# Minibinder design against a tail protein from unclassified Aliceevansviridae

Target sequence: MSLVSDVKNILLSTGKIDKVFIDNLPPQKTIDENITFAILSRAGVSLREFGNDKVNIISHEADVLISAKSDIDFDLEELESELYSKIFDDNYLISSSTGFIVDDETKHYELRLKVTKE

Starting binder: DLDDPDDPDSLLYQFRRTVARARAVLDEFGVDPADADRFLDALRAEFAAGRPPLVKSLNQARGFVGSQPDAERLAERINDIFYDAQKFVRRLRQ

Predicted structure:
């Protein structure tokens, strides 16, 4: 039931993202393979103590980068809309999105999202 | 009643409010009226389809204004408006 886990499942559920990395840089081999991948990073970390001597680290945000390969066979706007709808339906909010923008170096289309729990 | 444009608790009221706020921001940044109309028509179509408020890309903002810093400020303002609309729709459902 973590934000990052739910977002990972949403990304994979589209069937359009080949690999998801969490708090990791993809290896150069992955970049060279020209695949569609995503990077999830925990953000908005806070410490919450709710009695009974437990301290929990809670992530209230996730930064999402999606790098779509240059020769995709699907509609990027449809992927974008599917992601927004699924994130919202899973009771999360999107505080910012760049939309897909081409990266001049890799020729991948990159989407950056910030997802929040509120 | 979800379809009452005069009821502030209705989705229709909030869709119209979100469109009006987005228009005001586009006007503030001097966006060409034809571009603003196309943007707002797309936003209305998303609302009519029952989808959550659309989060617009920085790439669209770059097409509206002549400088990168202005494009970033415009995108931030629009994202804030859509984030507020998402929070309101969430509260209405629970």
């Amino acid at each position: 039931m973590s934000l990052v886990s739910d977002v990972k499942n949403i990304l994979l559920s589209t069937g359009k993202i080949d690999k998801v990395f969490i708090d990791n840089l993809p290896p150069q081999k992955t970049i060279d393979e020209n695949i569609t991948f995503a990077i999830l990073s925990r953000a908005g970390v806070s410490l919450r103590e709710f009695g009974n001597d437990k301290v929990n680290i809670i992530s209230h945000e996730a930064d999402v980068l999606i790098s779509a390969k240059s020769d995709i066979d699907f509609d990027l706007e449809e992927l974008e809309s599917e992601l927004y709808s699924k994130i919202f339906d899973d009771n999360y909010l999107i505080s910012s999105s760049t939309g897909f923008i081409v990266d001049d170096e890799t020729k991948h289309y990159e989407l950056r999202l910030k997802v929040t729990k509120e | 009643d979800l379809d009452d444009p005069d009821d502030p608790d209705s989705l229709l009221y909030q869709f119209r409010r979100t469109v009006a706020r987005a228009r005001a921001v586009l006007d503030e940044f001097g966006v060409d009226p034809a571009d603003a109309d196309r943007f707002l028509d797309a936003l209305r179509a998303e609302f009519a389809a029952g989808r959550p408020p659309l989060v617009k890309s920085l790439n669209q903002a770059r097409g509206f204004v002549g400088s990168q810093p202005d494009a970033e400020r415009l995108a931030e303002r629009i994202n804030d408006i859509f984030y507020d609309a998402q929070k309101f729709v969430r509260r209405l459902r629970q």

All structures and binding effects here are model predictions, so experiments might show something different.

Trial 1. The starting binder, which serves as the baseline, receives p.Pro52Asn and p.Leu54Met. These loop residues rest on the target's Phe88 and Tyr84, respectively. For this variant, binding to the target probably deteriorates, and the baseline stays. No reliable bound arrangement emerges. Losing proline's rigidity or leucine's branched shape may loosen the loop's fit against the two rings, but the effects cannot be separated.

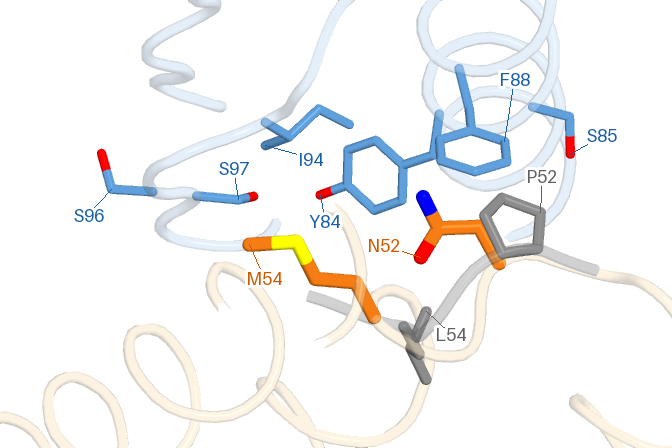
Close-up of p.Pro52Asn and p.Leu54Met near target Tyr84 and Phe88, with old side chains in gray, new ones in orange and target residues in blue. Throughout, dashed lines are the polar contacts of just the one model drawn; the text goes by what most predictions agree on, which may be fewer bonds.

Trial 2. This trial pairs p.Leu54Phe with p.Arg90Leu. Binder Leu54 touches target Tyr84, while Arg90, in helix 4, lies against target Phe88 and Asn91 and hydrogen-bonds to the backbone of Phe88 and Tyr92. With both replacements, the binder likely ranks above the baseline, and both are carried forward. Phe54 reaches target Tyr84, Phe88 and Ile94, and Leu90 settles against Asn91 and Leu93. Binder Arg93 picks up a hydrogen bond to the target's Phe88 backbone. Wider nonpolar contact plausibly outweighs Arg90's lost bonds, though neither replacement can be credited alone.

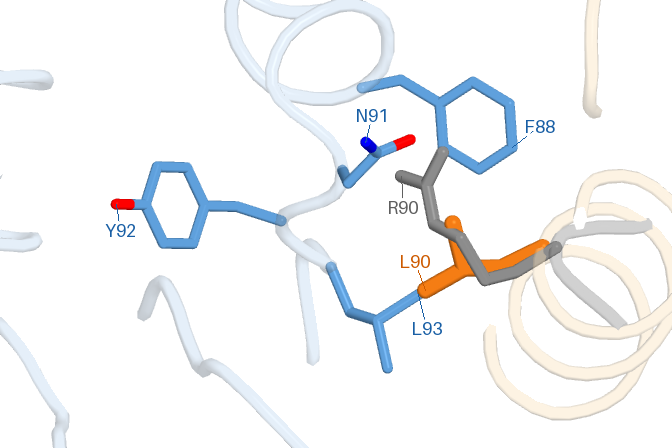
Close-up of p.Arg90Leu with target Phe88, Asn91, Tyr92 and Leu93.

Trial 3. The replacement p.Arg93Lys alters a helix 4 residue that leans on target Phe88, bonds to its backbone and forms a salt bridge with Asp89. Swap in lysine and the binder is predicted to bind much like the baseline, which is retained. Lys93 keeps both Phe88 interactions and trades the salt bridge for a hydrogen bond to target Asn91. Elsewhere, binder Asn59 meets target Gly99, and Asn79 bonds to the target's Ser95 backbone. Either long, positively charged side chain seems to serve, and the salt bridge looks dispensable.

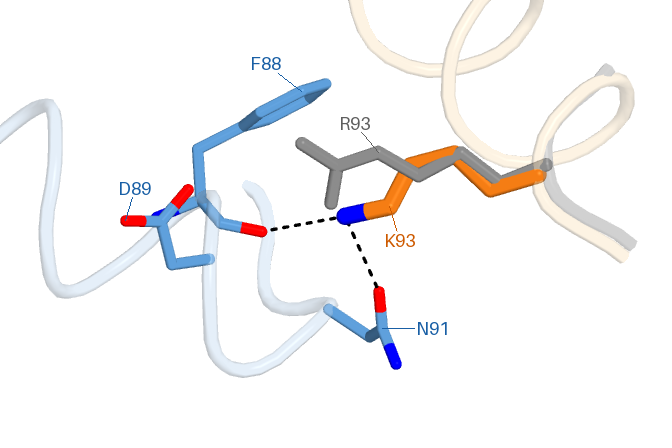
Close-up of p.Arg93Lys with target Phe88, Asp89 and Asn91.

Trial 4. In helix 3, p.Arg62His replaces a residue that only grazes target Thr98 and Ile101. The replacement is expected to leave binding about as it is, and it is not adopted. His62 makes no lasting contact with the target, which suggests that the arginine contributes little in this baseline.

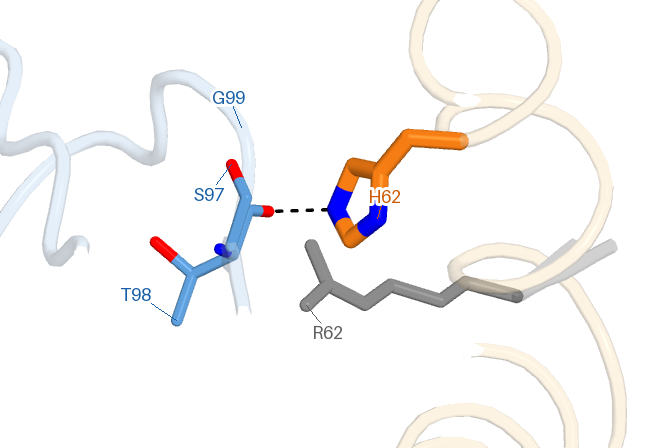
Close-up of p.Arg62His with target Ser97, Thr98 and Gly99, the old binder overlaid on the new pose.

Trial 5. Next come p.Asn59Ser and p.Arg62Tyr, both in helix 3. Binder Asn59 brushes target Thr98, Gly99 and Phe100, and Arg62 brushes Thr98 and Ile101. In terms of predicted binding, the variant is essentially unchanged, so the baseline stands. The Ser59 backbone hydrogen-bonds to that of target Thr98, and the Tyr62 ring lies against Ile101. These added contacts bring no evident benefit, perhaps because they sit at the rim of the interface.

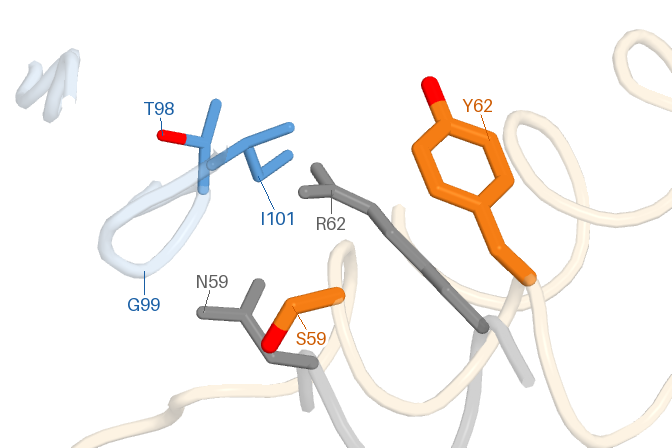
Close-up of p.Asn59Ser and p.Arg62Tyr with target Thr98, Gly99 and Ile101, the old binder overlaid on the new pose.

Trial 6. The replacement p.Arg93Tyr returns to the arginine that engages the ring and backbone of target Phe88 and pairs with Asp89. Following it, the binder is predicted to hold the target less tightly, and Arg93 stays. The variant has no dependable docked position. Since lysine is tolerated, a likely reading is that this site needs a flexible, positively charged chain able to reach a backbone carbonyl, a role that a stiff, neutral ring fills poorly.

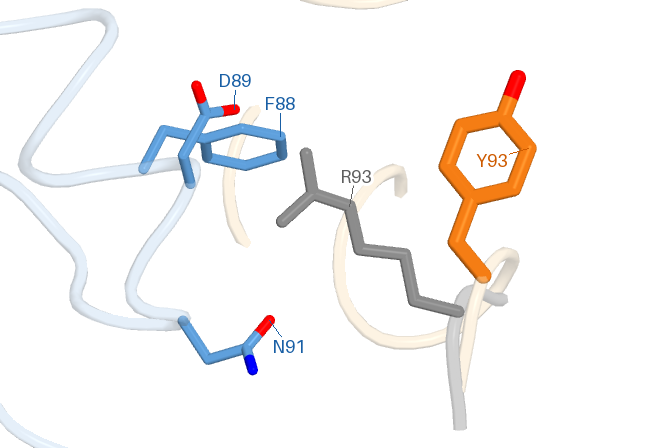
Close-up of p.Arg93Tyr with target Phe88, Asp89 and Asn91.

Trial 7. The replacement p.Lys56Gly removes a loop side chain that makes only glancing contact with target Glu80, Ser81 and Tyr84. For this variant, binding probably improves, and it becomes the baseline. Gly56 itself merely skims target Ser97, but binder Leu58 and Asn59 gain backbone-to-backbone hydrogen bonds with target Ser97 and Thr98, respectively. Binder Pro53 takes over from Pro52 against target Phe88. Glycine's small size and conformational freedom may let the loop and the start of helix 3 settle closer to the target.

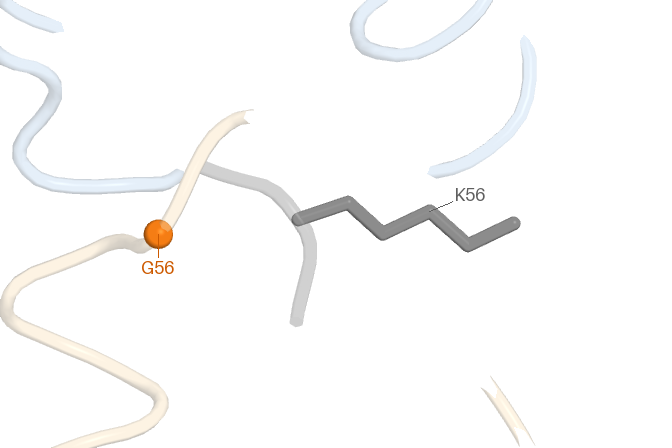
Close-up of p.Lys56Gly, the old binder overlaid on the new pose, with no target residue near enough to be drawn.

Trial 8. This trial combines p.Ser57Val and p.Leu90Phe. Binder Ser57, in helix 3, sits against target Ser97, and Leu90 against target Asn91 and Leu93. With these replacements, the binder likely ranks far below the baseline, and both are dropped. Its placement on the target becomes uncertain. A phenyl ring may fit badly where leucine sits, or β-branched valine may disturb the start of helix 3, and the trial cannot distinguish the two.

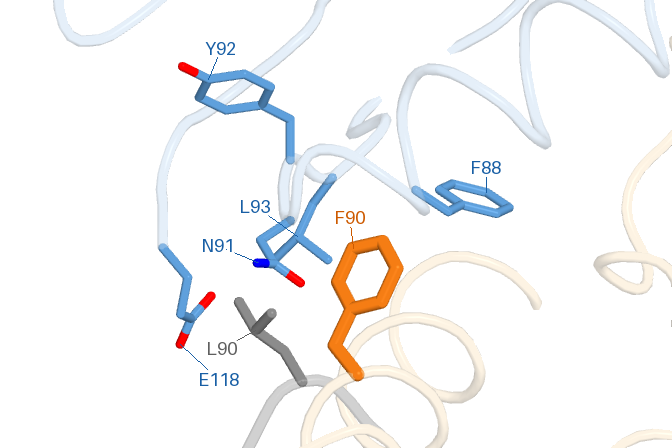
Close-up of p.Leu90Phe with target Phe88, Asn91, Leu93 and Glu118.

Trial 9. The replacements are p.Arg51Lys and p.Leu58Gln. Binder Arg51, in the loop, hardly reaches target Ser85, whereas Leu58 rests on Thr98 and shares a backbone hydrogen bond with Ser97. Swap these in and the result is a weaker predicted binder, so the baseline holds. Lys51 only skims target Ser81, and Gln58 keeps the Thr98 contact without the backbone bond. Binder Pro52 gains target Ser85, while Arg62 loses Ile101. Polar glutamine may seat helix 3 less well than leucine does, although the change at position 51 could also contribute.

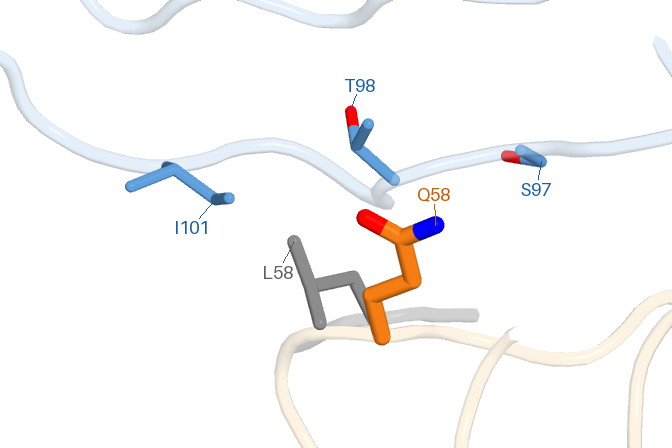
Close-up of p.Leu58Gln with target Ser97, Thr98 and Ile101.

Trial 10. Here p.Arg51Ala accompanies p.Arg93Ser. Binder Arg51 has only its faint contact with target Ser85, while Arg93 lies on Phe88, bonds to that residue's backbone and to Asn91, and pairs with Asp89. The two replacements are expected to weaken binding greatly, and neither is kept. No convincing complex is obtained. Serine is probably too short to reproduce the interactions of Arg93, which fits the earlier results at that position, but a cost from Ala51 cannot be excluded.

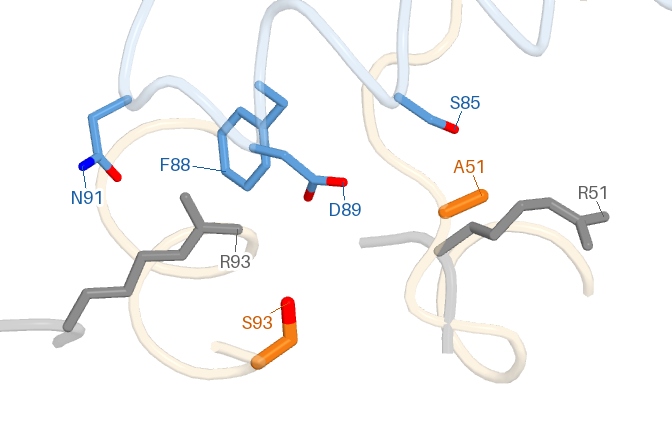
Close-up of p.Arg51Ala and p.Arg93Ser with target Ser85, Phe88, Asp89 and Asn91, the variant overlaid on the baseline pose.

Trial 11. This trial introduces p.Val55Thr, p.Ser57Gly, p.Asn59His and p.Leu90Val. On the target, Val55 touches Tyr84 and Ile94, Ser57 touches Ser97, and Leu90 touches Asn91 and Leu93. Binder Asn59 contacts target Gly99 and Ile101 and shares a backbone bond with Thr98. Predicted binding is impaired, leaving the baseline in place. Thr55 and His59 keep only faint contacts and Gly57 has no steady one, although Val90 adds target Phe88. Binder Phe54 gains target Tyr84 and Ile94, and Pro52 displaces Pro53 on Phe88. Both helix 3 backbone bonds and the Arg93 salt bridge disappear. Together the replacements seem to undo the close seating seen in trial 7.

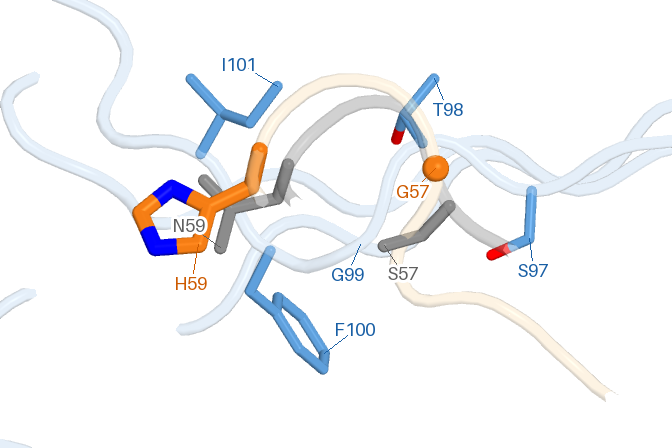
Close-up of p.Ser57Gly and p.Asn59His with target Ser97 through Ile101.

Trial 12. The loop receives p.Pro53Ala and p.Gly56Val, and helix 4 receives p.Gln86Arg and p.Val89Ala. Binder Pro53, Gln86 and Val89 all touch target Phe88. Gln86 also contacts target Ile94 and bonds to its backbone, while Gly56 skims Ser97. Following these replacements, the binder is predicted to bind far less tightly, and all are discarded. No trustworthy binding mode remains. Plausible causes include thinner cover over target Phe88, the loss of glutamine's bond and a stiffer loop, but none is isolated.

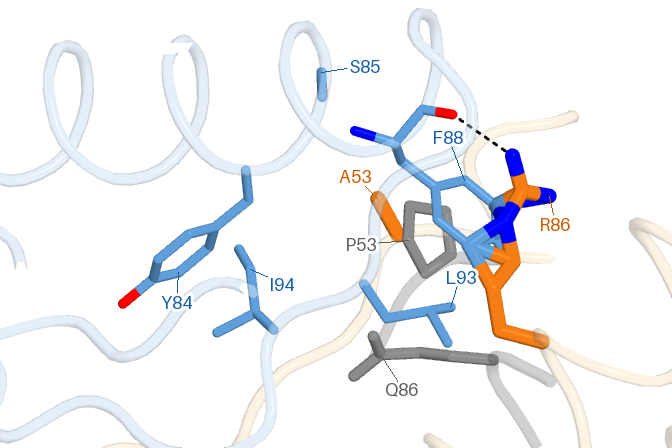
Close-up of p.Pro53Ala and p.Gln86Arg with target Tyr84, Phe88, Leu93 and Ile94.

Trial 13. The replacements are p.Leu12Arg, p.Val55Ala, p.Val89Leu and p.Arg93Lys. Binder Leu12, in helix 1, has no steady target contact, Val55 rests on target Tyr84 and Ile94, and Val89 rests on Phe88. Binder Arg93 engages target Phe88, Asp89 and Asn91. For this variant, binding probably improves greatly, and all four replacements enter the baseline. Arg12 stays clear of the target, Leu89 lies on Phe88, and Lys93 keeps the arginine's interactions apart from the salt bridge.

The binder's loop also shifts. Ala55 now meets Glu77, Glu80 and Ser81 on the target's helix, the Gly56 backbone bonds to Glu80, and Pro53 moves from Phe88 to Ile94. Binder Arg62 bonds to the target's Thr98 backbone, while Leu58 and Asn59 lose their backbone-to-backbone bonds. The smaller alanine may permit this new seating, and leucine may cover target Phe88 better. The credit belongs to the group, though Lys93 alone makes little difference in trial 3.

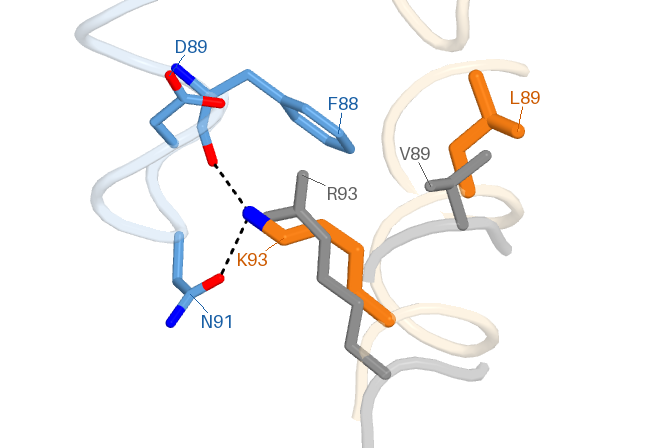
Close-up of p.Val89Leu and p.Arg93Lys with target Phe88, Asp89 and Asn91.

Trial 14. The pair p.Asp9Gly and p.Arg44Glu alters an early loop and helix 2, where neither residue has a lasting target contact. With these replacements, the binder likely ranks far below the baseline, and they are set aside. The new residues also stay off the target, yet binder Pro53 loses target Tyr84 and Ile94, and Ala55 loses Glu77. Instead, binder Phe54 takes up Tyr84 and Ile94, and Pro52 meets Phe88. Direct contacts do not explain this shift. The glycine or the charge reversal may disturb the fold that supports the binding loop.

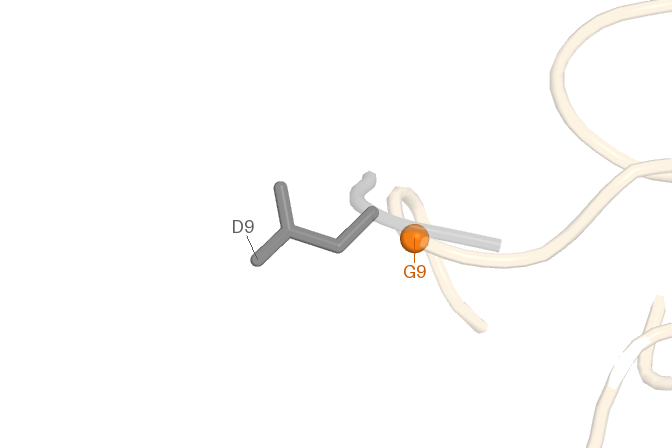
Close-up of p.Asp9Gly, with no target residue near enough to be drawn.

Trial 15. Helix 3 receives p.Ser57Met and p.Asn59Ser. In this baseline, Ser57 makes no steady target contact and Asn59 hydrogen-bonds to the backbone of target Phe100. Swap in both and the binder is expected to bind about as well as the baseline, which is kept. Met57 stays off the target and Ser59 preserves the bond. Binder Ala55 trades target Glu77 for Tyr84, Arg62 shifts its packing from Thr98 to Ile101, and Leu58 loses Thr98. As in trial 5, serine appears an adequate substitute for asparagine.

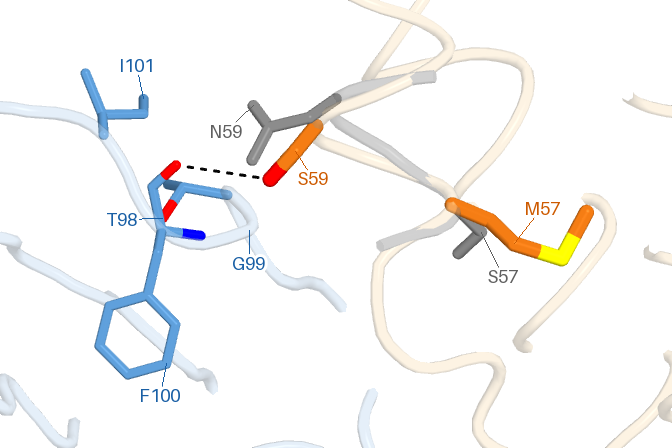
Close-up of p.Ser57Met and p.Asn59Ser with target Thr98, Gly99, Phe100 and Ile101.

Trial 16. This trial combines p.Pro53Asp, p.Asn79Ser, p.Tyr83Glu and p.Gln86Tyr. Binder Pro53 rests on target Tyr84 and Ile94, and Asn79 touches Ser96 and bonds to the Ser97 backbone. Binder Tyr83 spans target Leu93, Ile94 and Ser95 and bonds to Thr116, while Gln86 contacts Ile94 and bonds to its backbone. The replacements are expected to weaken binding sharply, and none is adopted. The variant cannot be placed on the target with confidence. It probably suffers from setting two carboxylates against largely nonpolar surfaces of an acidic target while disrupting hydrogen bonds along the strand, though the individual costs are unknown.

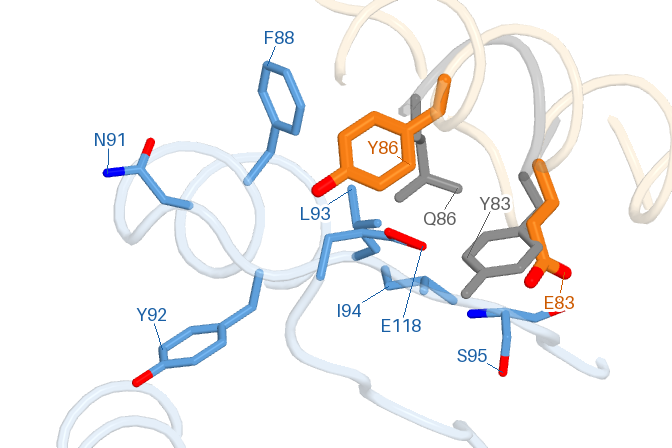
Close-up of p.Tyr83Glu and p.Gln86Tyr with target Phe88, Leu93, Ile94, Ser95 and Glu118, the variant overlaid on the baseline pose.

Trial 17. The replacement p.Gly66Ala adds a methyl group in the loop after helix 3, at a residue with no steady target contact. Predicted binding is severely impaired, so Gly66 stays. Ala66 does not engage the target either, but binder Pro53 loses target Ile94, Ala55 loses Glu77, and Gly56 loses its bond to Glu80. The effect seems indirect: the turn may need a backbone shape that alanine adopts poorly, with the strain passed along to the binding loop.

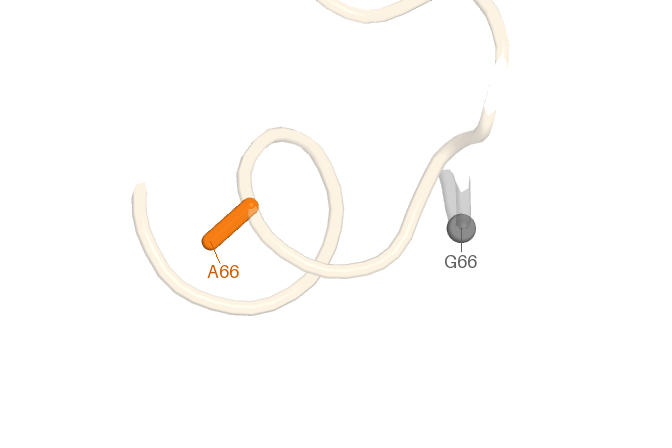
Close-up of p.Gly66Ala, the old binder overlaid on the new pose, with no target residue near enough to be drawn.

Trial 18. The replacements are p.Ala55Val, p.Asn59Arg, p.Lys87Asn and p.Lys93Pro. Binder Ala55 sits against target Glu77, Glu80 and Ser81, and Asn59 bonds to the Phe100 backbone. Binder Lys87 lies along target Leu93 and Glu118, while Lys93 engages Phe88 and Asn91. Following these replacements, the binder is predicted to hold the target far less tightly, and the baseline is unchanged. No credible bound position is found. Proline cannot supply lysine's hydrogen bonds and may distort the end of helix 4, and valine may crowd the reseated loop, but the four effects cannot be untangled.

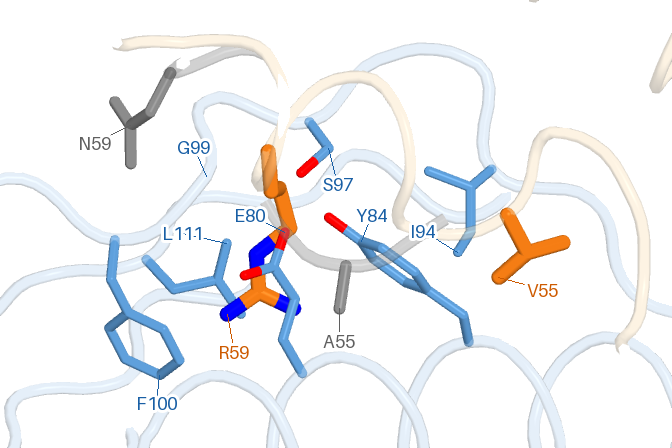
Close-up of p.Ala55Val and p.Asn59Arg with target Glu80, Tyr84, Gly99 and Phe100, the variant overlaid on the baseline pose.

The best design overall comes from trial 13 and carries p.Leu12Arg, p.Leu54Phe, p.Val55Ala, p.Lys56Gly, p.Val89Leu, p.Arg90Leu and p.Arg93Lys. It is predicted to bind far better than the starting binder, with a confidently modelled interface.

Final binder: DLDDPDDPDSLRYQFRRTVARARAVLDEFGVDPADADRFLDALRAEFAAGRPPFAGSLNQARGFVGSQPDAERLAERINDIFYDAQKFLLRLKQ

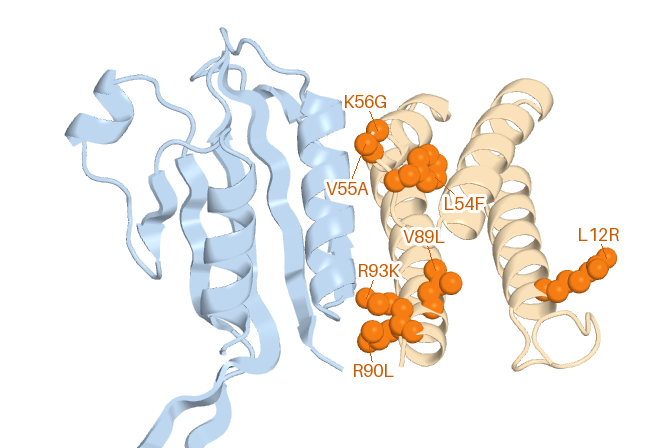
The whole final complex, with the target in pale blue, the binder in pale orange and side chains that differ from the start as orange spheres.

Against this target, the predictions favor a binder that covers Tyr84 and Phe88 and hydrogen-bonds along the neighboring strand, from Leu93 to Ser97. Binder helix 4 supplies much of this. Tyr83 lays an aromatic ring across the strand, the amides of Asn79 and Gln86 bond to its backbone, and Lys87 reaches over target Leu93 to Glu118. None of these four is tested alone. Leucines at binder positions 89 and 90 provide nonpolar contact with target Phe88 and Leu93, respectively. Position 93 appears to need lysine or arginine to reach the target's Phe88 backbone.

In the binder's loop, the predictions favor Pro53 against target Tyr84 and Ile94, followed by small residues at 55 and 56 that can approach the helix around Glu80. Phe54 is retained but is not among the final contacts. In helix 3, nonpolar Leu58 rests on target Ser97 and Thr98, position 59 accepts asparagine or serine, and position 62 looks permissive, at least in the earlier baseline.

The clearest changes to avoid are tyrosine at binder position 93 and alanine in place of Gly66. Combined replacements also argue, less directly, against acidic residues at 53 and 83, phenylalanine at 90, glutamine at 58, serine or proline at 93, and p.Asp9Gly together with p.Arg44Glu. Residues that make no steady target contact can still matter greatly to predicted binding, probably by holding the loop in place.